# Side-chain changes in a minibinder against an Ecp2 domain protein

The target is an Ecp2 effector protein domain-containing protein from Hypocreomycetidae.

Target sequence: MQLSSFTTTLALAATALASPACNKPNPNPNPSPSPNGVSGKDTNGSIFMFGDLGNCRSAFRDHGACGLSTYFKDIDPDKLSLVALPSGIFDPHGQAQNNKLCGKVITMTYNGVSKQAVVADENKSSEQSIDMCLDMWEAFGGRDGDGTLLKGIEWSIAA

Starting binder sequence: QRVVEVEEIKFSRDAGILIERLDDGTYKALLTYKDAEGREQKVPLTFNTEEMLKRQVEHLAHMFQ

This is the structural model for those sequences.
């Protein structure tokens, strides 16, 4: 006699995560725009608000082009850092909070280190770089007080 | 360190930056803006060079206009 689990509710829905197709049921319905998302390389990285991680995050959240504090309130900014994307990367995907990259996770790789952040803002400055807060900056080997650009960042954003 | 020059730049009615150039060629600044709840925030910033200051001010101007 074997003990049979009575998790009938669990046996129906949750265990179907190993679906026969590679698709998950709800995260990617039929109108998926692109299965590959967007990516790039040889992108400059810059630091925003030297030495002040908290205010950097608050400015990106409250005043960034994506309007995260208004339109993406379920994003926990304490889990991932926040970044601004250069206009050349950002603008093709929409305007302001309606930009399809807003609130998405970007994976950035530099010198063999990979880190993730949330897209919060558009960098409209003449230096078209990914602008980051101190935590991301230091993860890539940047030092507080040293604004020398990181050159050669590779990045990807899933669809 | 001694302040040798002071400049103020307004980005909007509710946002601006007060910049002090020091005698060692570095900069101290105080950014003022309103957060999402309408509360005034004052953010002290430092910059080691004029290039770093200019780059940061350009981004801030776009953010707060």
């Amino acid at each position: 006699m074997q003990l049979s689990s009575f998790t009938t509710t669990l046996a129906l829905a949750a265990t179907a995560l190993a679906s026969p197709a590679c698709n998950k049921p709800n995260p990617n319905p039929n109108p998926s725009p692109s299965p590959n998302g967007v990516s790039g390389k040889d992108t400059n990285g810059s630091i925003f608000m030297f030495g002040d991680l908290g205010n950097c995050r608050s400015a990106f959240r409250d005043h960034g082009a994506c309007g995260l504090s208004t339109y993406f309130k379920d994003i926990d900014p304490d889990k991932l850092s926040l970044v601004a994307l250069p206009s050349g990367i950002f603008d093709p995907h929409g305007q302001a909070q309606n930009n399809k990259l807003c609130g998405k996770v970007i994976t950035m790789t530099y010198n063999g280190v990979s880190k993730q952040a949330v897209v919060a803002d558009e960098n409209k400055s003449s230096e078209q770089s990914i602008d980051m807060c101190l935590d991301m900056w230091e993860a890539f080997g940047g030092r507080d007080g040293d604004g020398t650009l990181l050159k050669g960042i590779e990045w990807s954003i899933a669809a | 360190q001694r302040v040798v020059e002071v400049e103020e730049i307004k980005f909007s009615r509710d946002a601006g930056i007060l910049i002090e150039r020091l005698d060692d060629g570095t900069y101290k600044a105080l950014l003022t803006y309103k957060d999402a709840e309408g509360r005034e925030q004052k953010v002290p910033l430092t910059f080691n060079t004029e290039e770093m200051l200019k780059r940061q001010v350009e981004h801030l101007a776009h953010m707060f206009q």

All structures and binding effects here are computed estimates that only experiments could confirm.

## 1. Gln56Asn

Introducing Gln56Asn gives a predicted improvement in binding. In the binder's helix, Gln56 lies against target Phe48 and hydrogen-bonds to the backbone of target Met49. Asparagine keeps the bond but gives up the Phe48 contact, while binder His59 gains a contact with target Phe60. The shorter amide may let the helix sit more comfortably. This variant becomes the current lead.

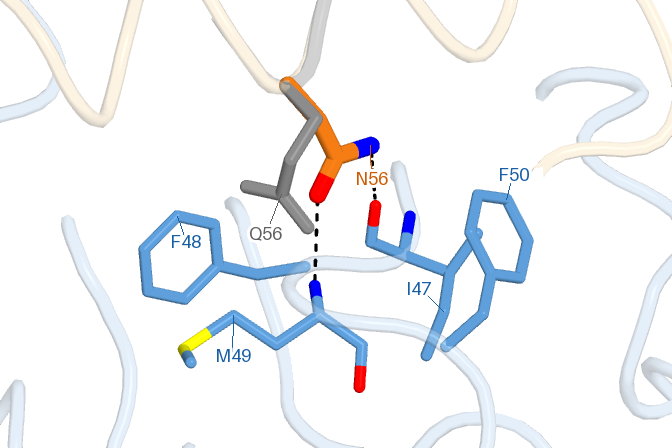
Gln56Asn beside target Ile47 to Phe50, with the old binder laid onto the new pose, the old side chain gray, the new one orange and target residues blue. Dashes in these pictures mark polar contacts in a single prediction; the description keeps to bonds found in a majority of the models.

## 2. Met52Ile

In this binder, Met52Ile reduces predicted binding. The helix residue Met52 touches target Phe50, Asp146 and Gly147. Isoleucine no longer reaches Asp146, and binder Phe47 loses its contact with target Phe50. A shorter, branched side chain probably spans these target loops less well, and the change is dropped.

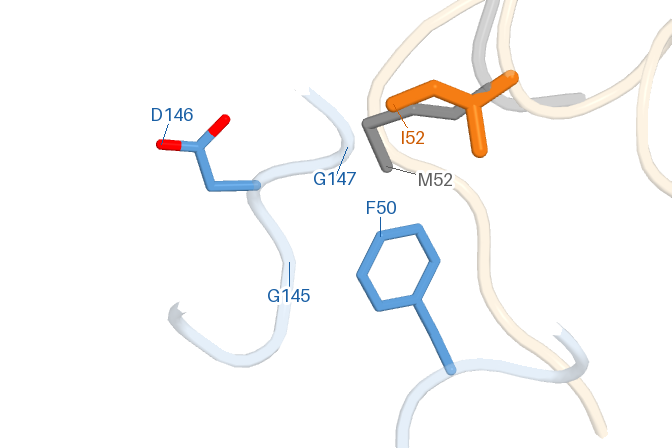
Met52Ile near target Phe50 and Gly145 to Gly147.

## 3. Glu50Gln

The binder bearing Glu50Gln is predicted to engage the target less tightly than the current lead does. The change removes a negative charge from the helix, but neither side chain makes a lasting contact with the target, so the interface does not explain the loss. Glu50 stays.

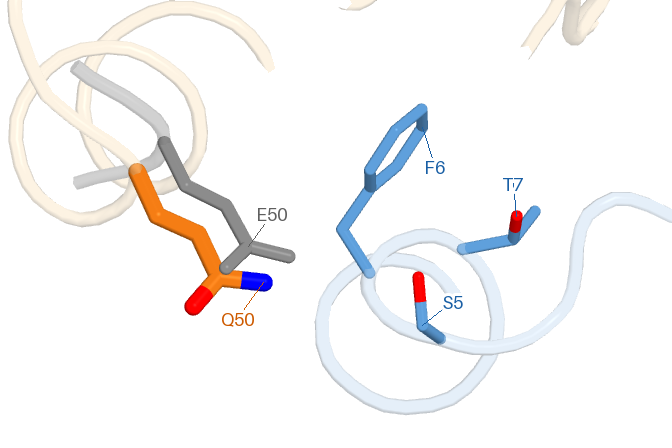
Glu50Gln with target Ser5, Phe6 and Thr7.

## 4. His59Trp

The computed verdict on His59Trp is greatly reduced binding. From the binder's helix, His59 touches target Phe48, Phe60, Asn123 and Asp131 and hydrogen-bonds to target Asp121 and Asp131. Tryptophan trades both aspartate bonds for one to Asn123 and loses the Phe60 contact. Its double ring is probably too bulky for this partly polar site. His59 is retained.

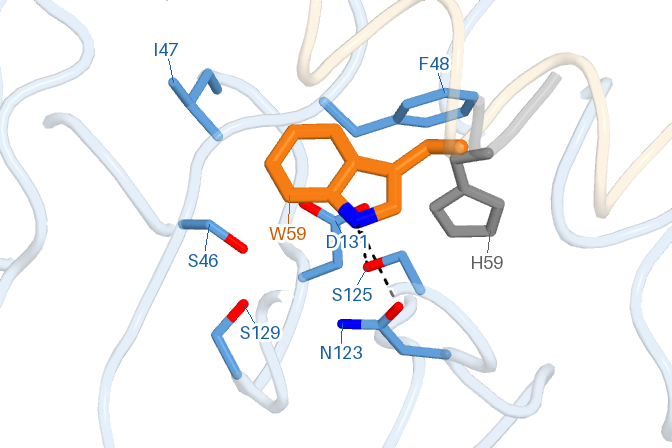
His59Trp among target residues including Phe48, Asn123 and Asp131.

## 5. Leu60Tyr

With Leu60Tyr introduced, the predicted affinity for the target rises sharply. Leucine at this helix position only rests against target Phe48. Tyrosine keeps that contact, adds one with target Met49 and hydrogen-bonds to the Phe48 backbone, suggesting that the site rewards a ring with a polar tip.

The pose also shifts, so the gain may not be purely local. Binder Tyr33 meets target Ala59, and binder Asp35 approaches the like-charged target Asp62. The binder loses the bond from Asn56 to the target Met49 backbone and the contact between His59 and target Phe60. The current lead is now Gln56Asn + Leu60Tyr.

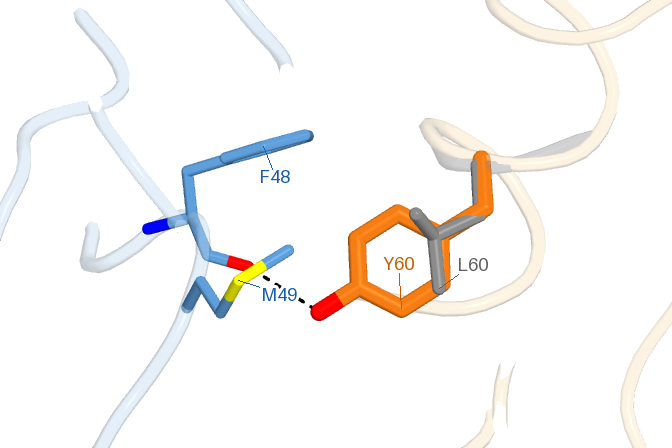
Leu60Tyr beside target Phe48 and Met49.

## 6. Met52Tyr

In the Met52Tyr variant, the modelled association with the target is stronger than in the current lead. Methionine in this pose touches target Phe50 and Gly147. Tyrosine keeps both contacts, reaches target Asp146, and hydrogen-bonds to that aspartate and the Gly147 backbone. Its ring and hydroxyl appear well matched to a surface that is part aromatic and part polar.

On a binder strand, Tyr33 gains hydrogen bonds to target Ser58 and to the side chain and backbone of target Asn55. Binder Asp35 is also no longer close to target Asp62. The current lead becomes Gln56Asn + Leu60Tyr + Met52Tyr.

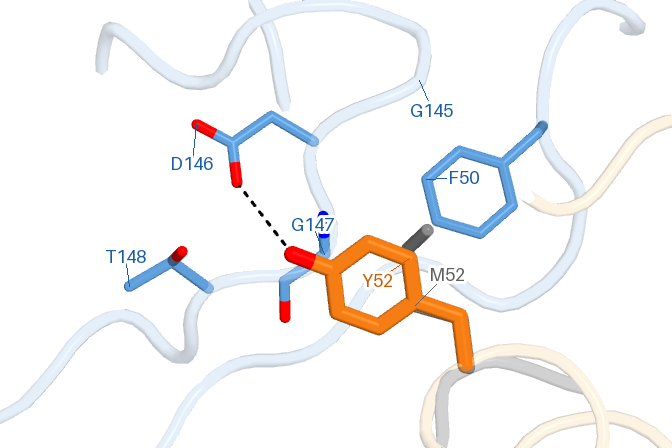
Met52Tyr near target Phe50 and Gly145 to Thr148.

## 7. Tyr60Trp

Introducing Tyr60Trp brings a steep decline in predicted binding. Tryptophan lies against target Phe48 and Met49 but lacks tyrosine's bond to the Phe48 backbone. Binder Tyr52 and Asn56 find new hydrogen bonds, yet three other binder interactions disappear: Tyr33 with the target Asn55 side chain, Leu45 with target Met49, and Tyr52 with target Phe50. The larger ring seems to unsettle its neighbors, and Tyr60 stays.

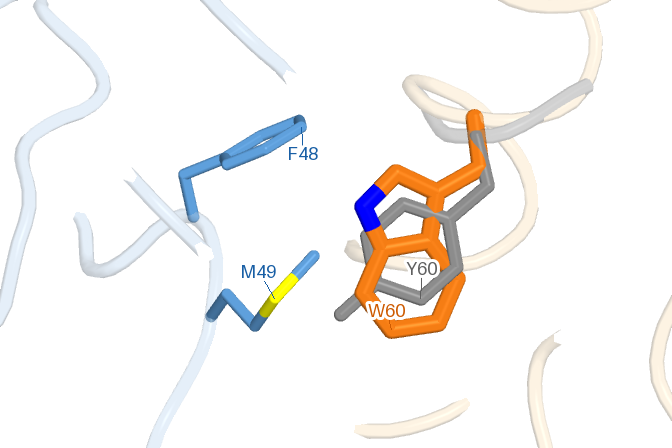
Tyr60Trp beside target Phe48 and Met49.

## 8. Tyr52Leu

Tyr52Leu lowers this binder's predicted affinity. Leucine still touches target Phe50 and Gly147, but it does not reach target Asp146 and cannot form tyrosine's hydrogen bonds. Binder Tyr33 loses its bonds to target Asn55 and Ser58, and binder Asp35 again nears target Asp62. Despite a new contact between binder Val43 and target Met49, hydrophobic contact alone appears insufficient. Tyr52 is kept.

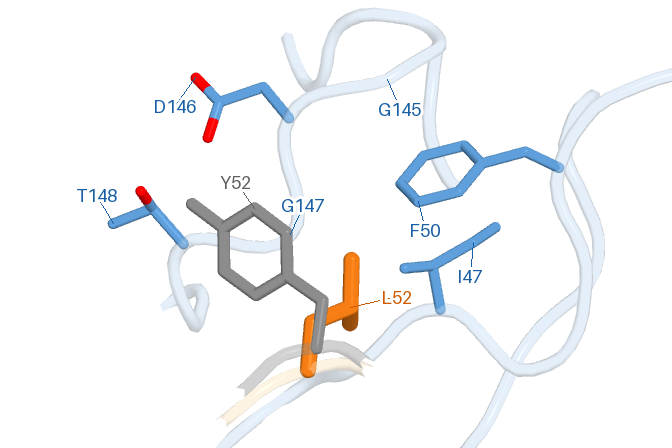
Tyr52Leu with target Ile47, Phe50 and Gly145 to Thr148.

## 9. His59Thr

The binder bearing His59Thr is expected to engage the target about as tightly as the current lead does. Threonine keeps only the contact with target Phe48, giving up histidine's interactions with target Asp121, Asn123, Ser125 and Asp131. Binder His62 gains a contact with target Ser125, while binder Leu45 loses target Met49.

The contacts do not readily explain so small an effect. Histidine's bonds may barely repay the cost of displacing water, in which case tryptophan's bulk matters more than its missing bonds. The change is not adopted.

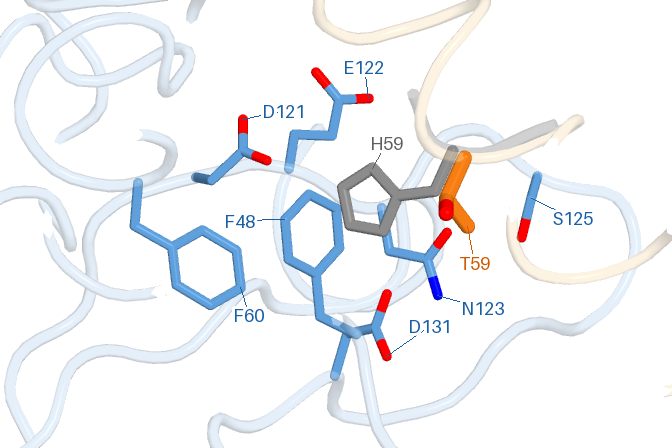
His59Thr among target residues including Phe48, Asp121, Asn123 and Asp131.

## 10. Gln41Met

For Gln41Met, the computed verdict is essentially unchanged binding. Both side chains only graze target Asn55 from a binder strand, so polarity probably matters little here. Binder Tyr33 loses its bond to the Asn55 side chain without evident cost. The current lead stands.

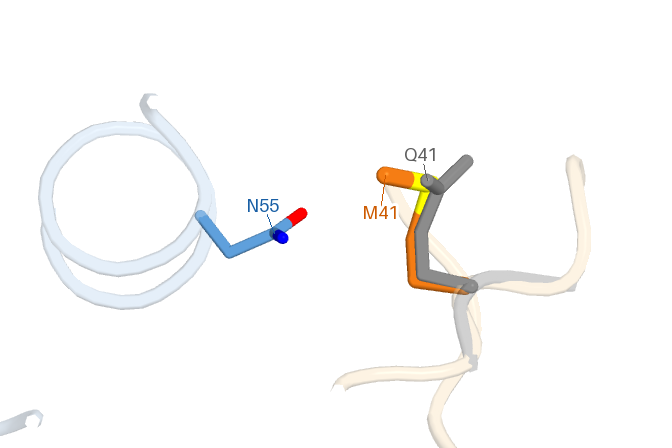
Gln41Met near target Asn55.

## 11. Arg55Ser

With Arg55Ser in place, predicted affinity falls. Arginine extends from the binder's helix to touch target Glu127 and Leu149 and hydrogen-bond to the target Gly147 backbone. Serine merely brushes target Ser125. It is probably too short to bridge these loops, and it removes a positive charge near an acidic residue. Arg55 stays.

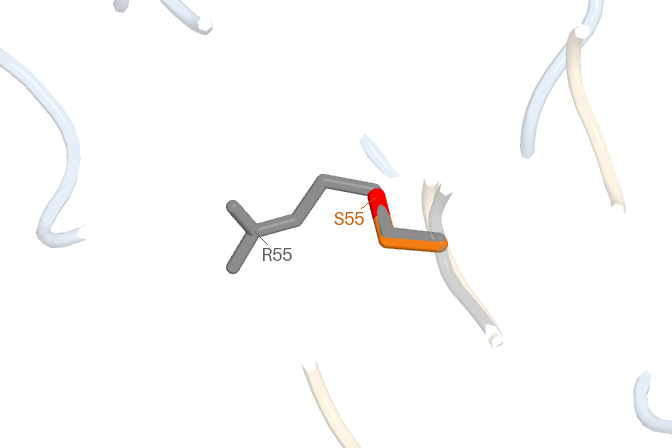
Arg55Ser with the old binder laid onto the new pose and no target residue close enough to be drawn.

## 12. Phe47Tyr

In the Phe47Tyr variant, modelled binding is about as strong as in the current lead. Either ring rests against target Phe50 from a binder strand, and the added hydroxyl finds no partner on the target. Binder Asn56 gains a bond to the target Ile47 backbone, while binder Leu45 loses target Met49. The shared ring seems to be what counts, and Phe47 remains.

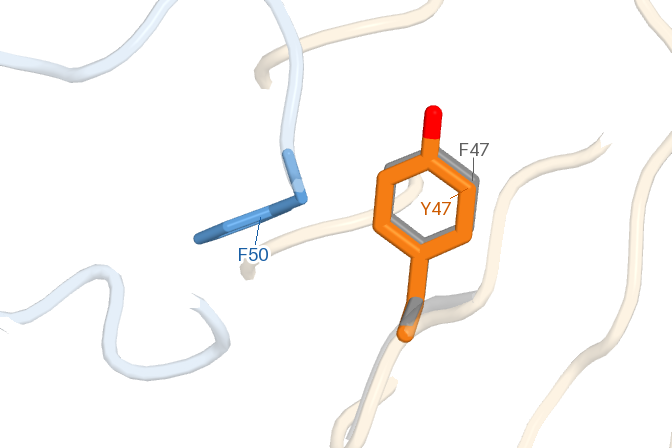
Phe47Tyr beside target Phe50, with the old binder laid onto the new pose.

## 13. Leu31Ser

Introducing Leu31Ser produces a large drop in predicted binding. Leu31, on a binder strand, has only marginal contact with target Met49, yet the serine variant cannot be placed reliably on the target. So slight a contact does not account for this. Leucine may instead support the binder's own hydrophobic core, which a small polar residue would weaken. The change is discarded.

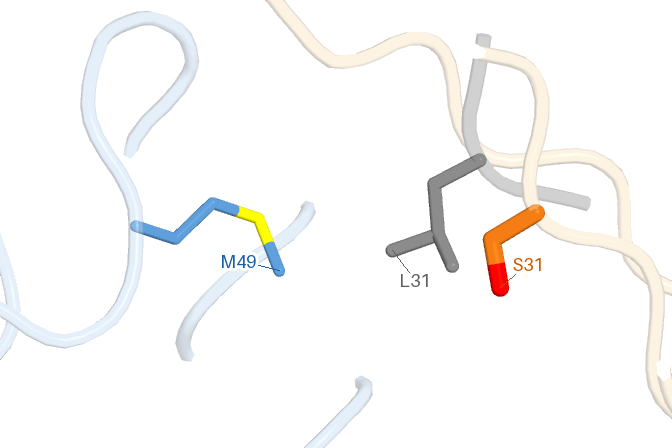
Leu31Ser near target Met49.

## 14. Tyr52Asn

In this binder, Tyr52Asn greatly reduces predicted binding. Asparagine hardly reaches target Phe50 and Gly147 and makes neither of tyrosine's bonds to target Asp146 and Gly147. Binder Tyr33 also loses its bonds to target Asn55 and Ser58. Leucine at least preserves nonpolar contact, so asparagine's larger loss suggests that polarity helps only with enough size and reach. Tyr52 is retained.

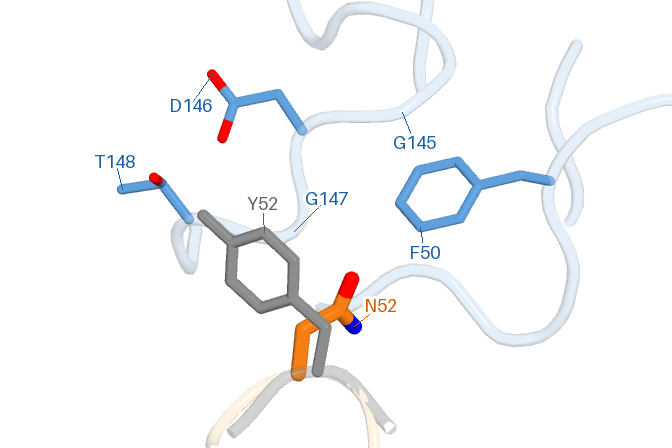
Tyr52Asn near target Phe50 and Gly145 to Thr148.

## 15. Asn56Phe

The binder bearing Asn56Phe is predicted to hold the target far less tightly than the current lead does. Asn56, by now hydrogen-bonded to the target Phe48 backbone, gives way to a ring that lies against target Phe48 and Met49 without that bond. Binder Tyr52 and His59 gain interactions, but binder Tyr33 loses its bonds to target Asn55 and Ser58. Together with asparagine's advantage over glutamine, this suggests a tight site suited to a compact polar group. Asn56 stays.

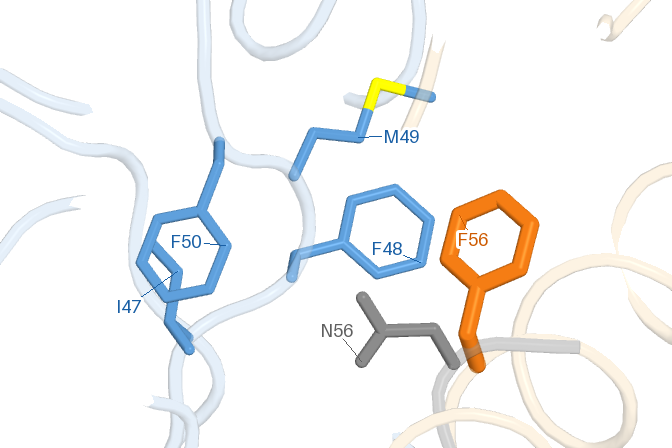
Asn56Phe beside target Ile47 to Phe50.

## 16. Glu58Arg

The computed verdict on Glu58Arg is much weaker binding. From the binder's helix, glutamate touches target Ser125 and Ser126 and hydrogen-bonds to both the backbone and side chain of Ser126. Arginine exchanges all of this for a salt bridge with target Glu127, and binder Glu51 ends up near that same negative charge.

Binder Tyr52 and His59 pick up interactions, but binder Tyr33 loses two hydrogen bonds and binder Phe47 loses target Phe50. The salt bridge apparently cannot replace the carboxylate's fit to the serine loop. Glu58 is kept.

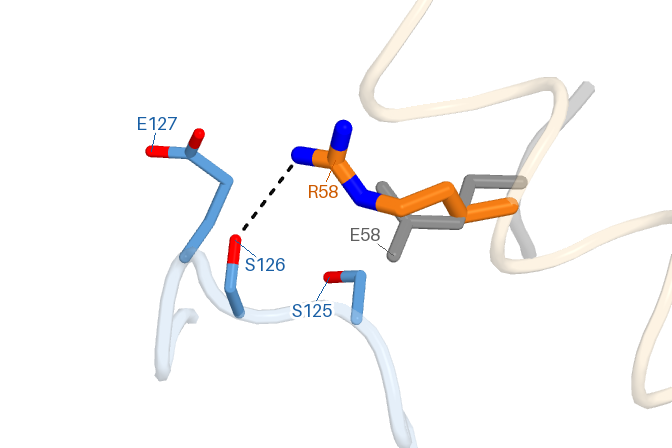
Glu58Arg beside target Ser125, Ser126 and Glu127.

## 17. Tyr60Lys

With Tyr60Lys introduced, predicted affinity falls. Like tyrosine, lysine touches target Phe48 and hydrogen-bonds to its backbone. Binder Asn48 gains bonds to target Asp146 and Gly147, while binder Tyr33 loses those to target Asn55 and Ser58. The local contacts do not explain the decline, though a flexible, charged chain may support the pose less well than a rigid ring. The change is not carried forward.

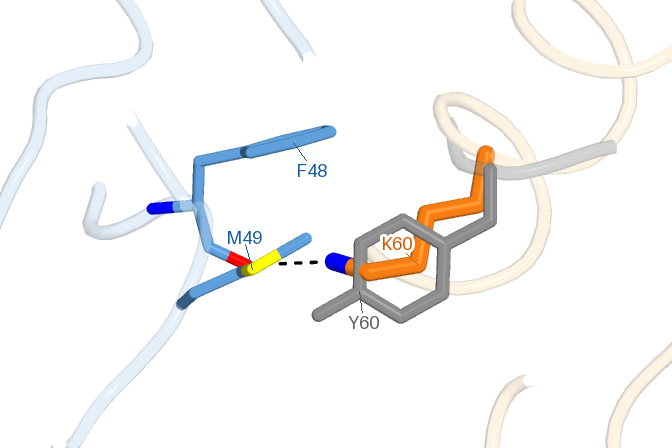
Tyr60Lys beside target Phe48 and Met49.

## The resulting design

The best design is Gln56Asn + Leu60Tyr + Met52Tyr. It is predicted to bind far better than the starting binder, and its interface is modelled with confidence.

Final binder sequence: QRVVEVEEIKFSRDAGILIERLDDGTYKALLTYKDAEGREQKVPLTFNTEEYLKRNVEHYAHMFQ

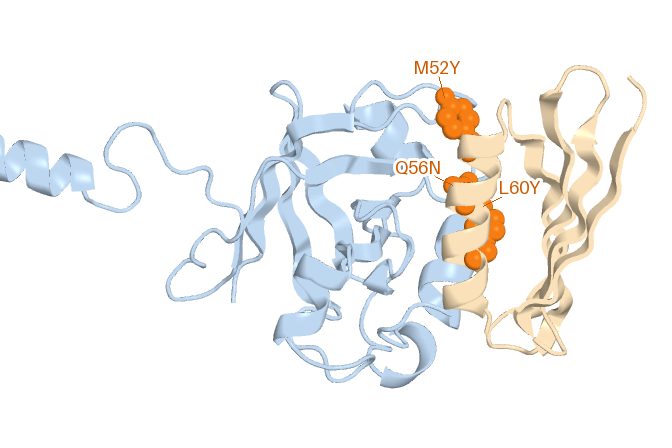
The whole final complex, with the target pale blue, the binder pale orange and the side chains that differ from the start as orange spheres.

## What the predictions favor

The binder's helix carries most of the modelled interface, covering target Phe48 to Phe50 and the loops around target Ser126 and Gly147. The predictions favor tyrosine at binder positions 52 and 60, where it combines nonpolar contact with hydrogen bonding, and a compact asparagine at 56 facing the target backbone. They also favor binder Arg55 for its reach and binder Glu58 for its bonds to target Ser126. Binder position 59 accepts histidine or threonine, 47 accepts phenylalanine or tyrosine, and 41 accepts glutamine or methionine.

Binder Tyr33 forms a second patch with target Asn55, Ser58 and His63. It is never itself changed, but its hydrogen bonds vanish in several variants predicted to be weaker. Binder Leu31 and Glu50 are best kept despite having little or no target contact.

The predictions argue against tryptophan at binder positions 59 and 60, phenylalanine at 56, lysine at 60, shorter side chains at 52 and 55, and arginine at 58, even though it offers a salt bridge.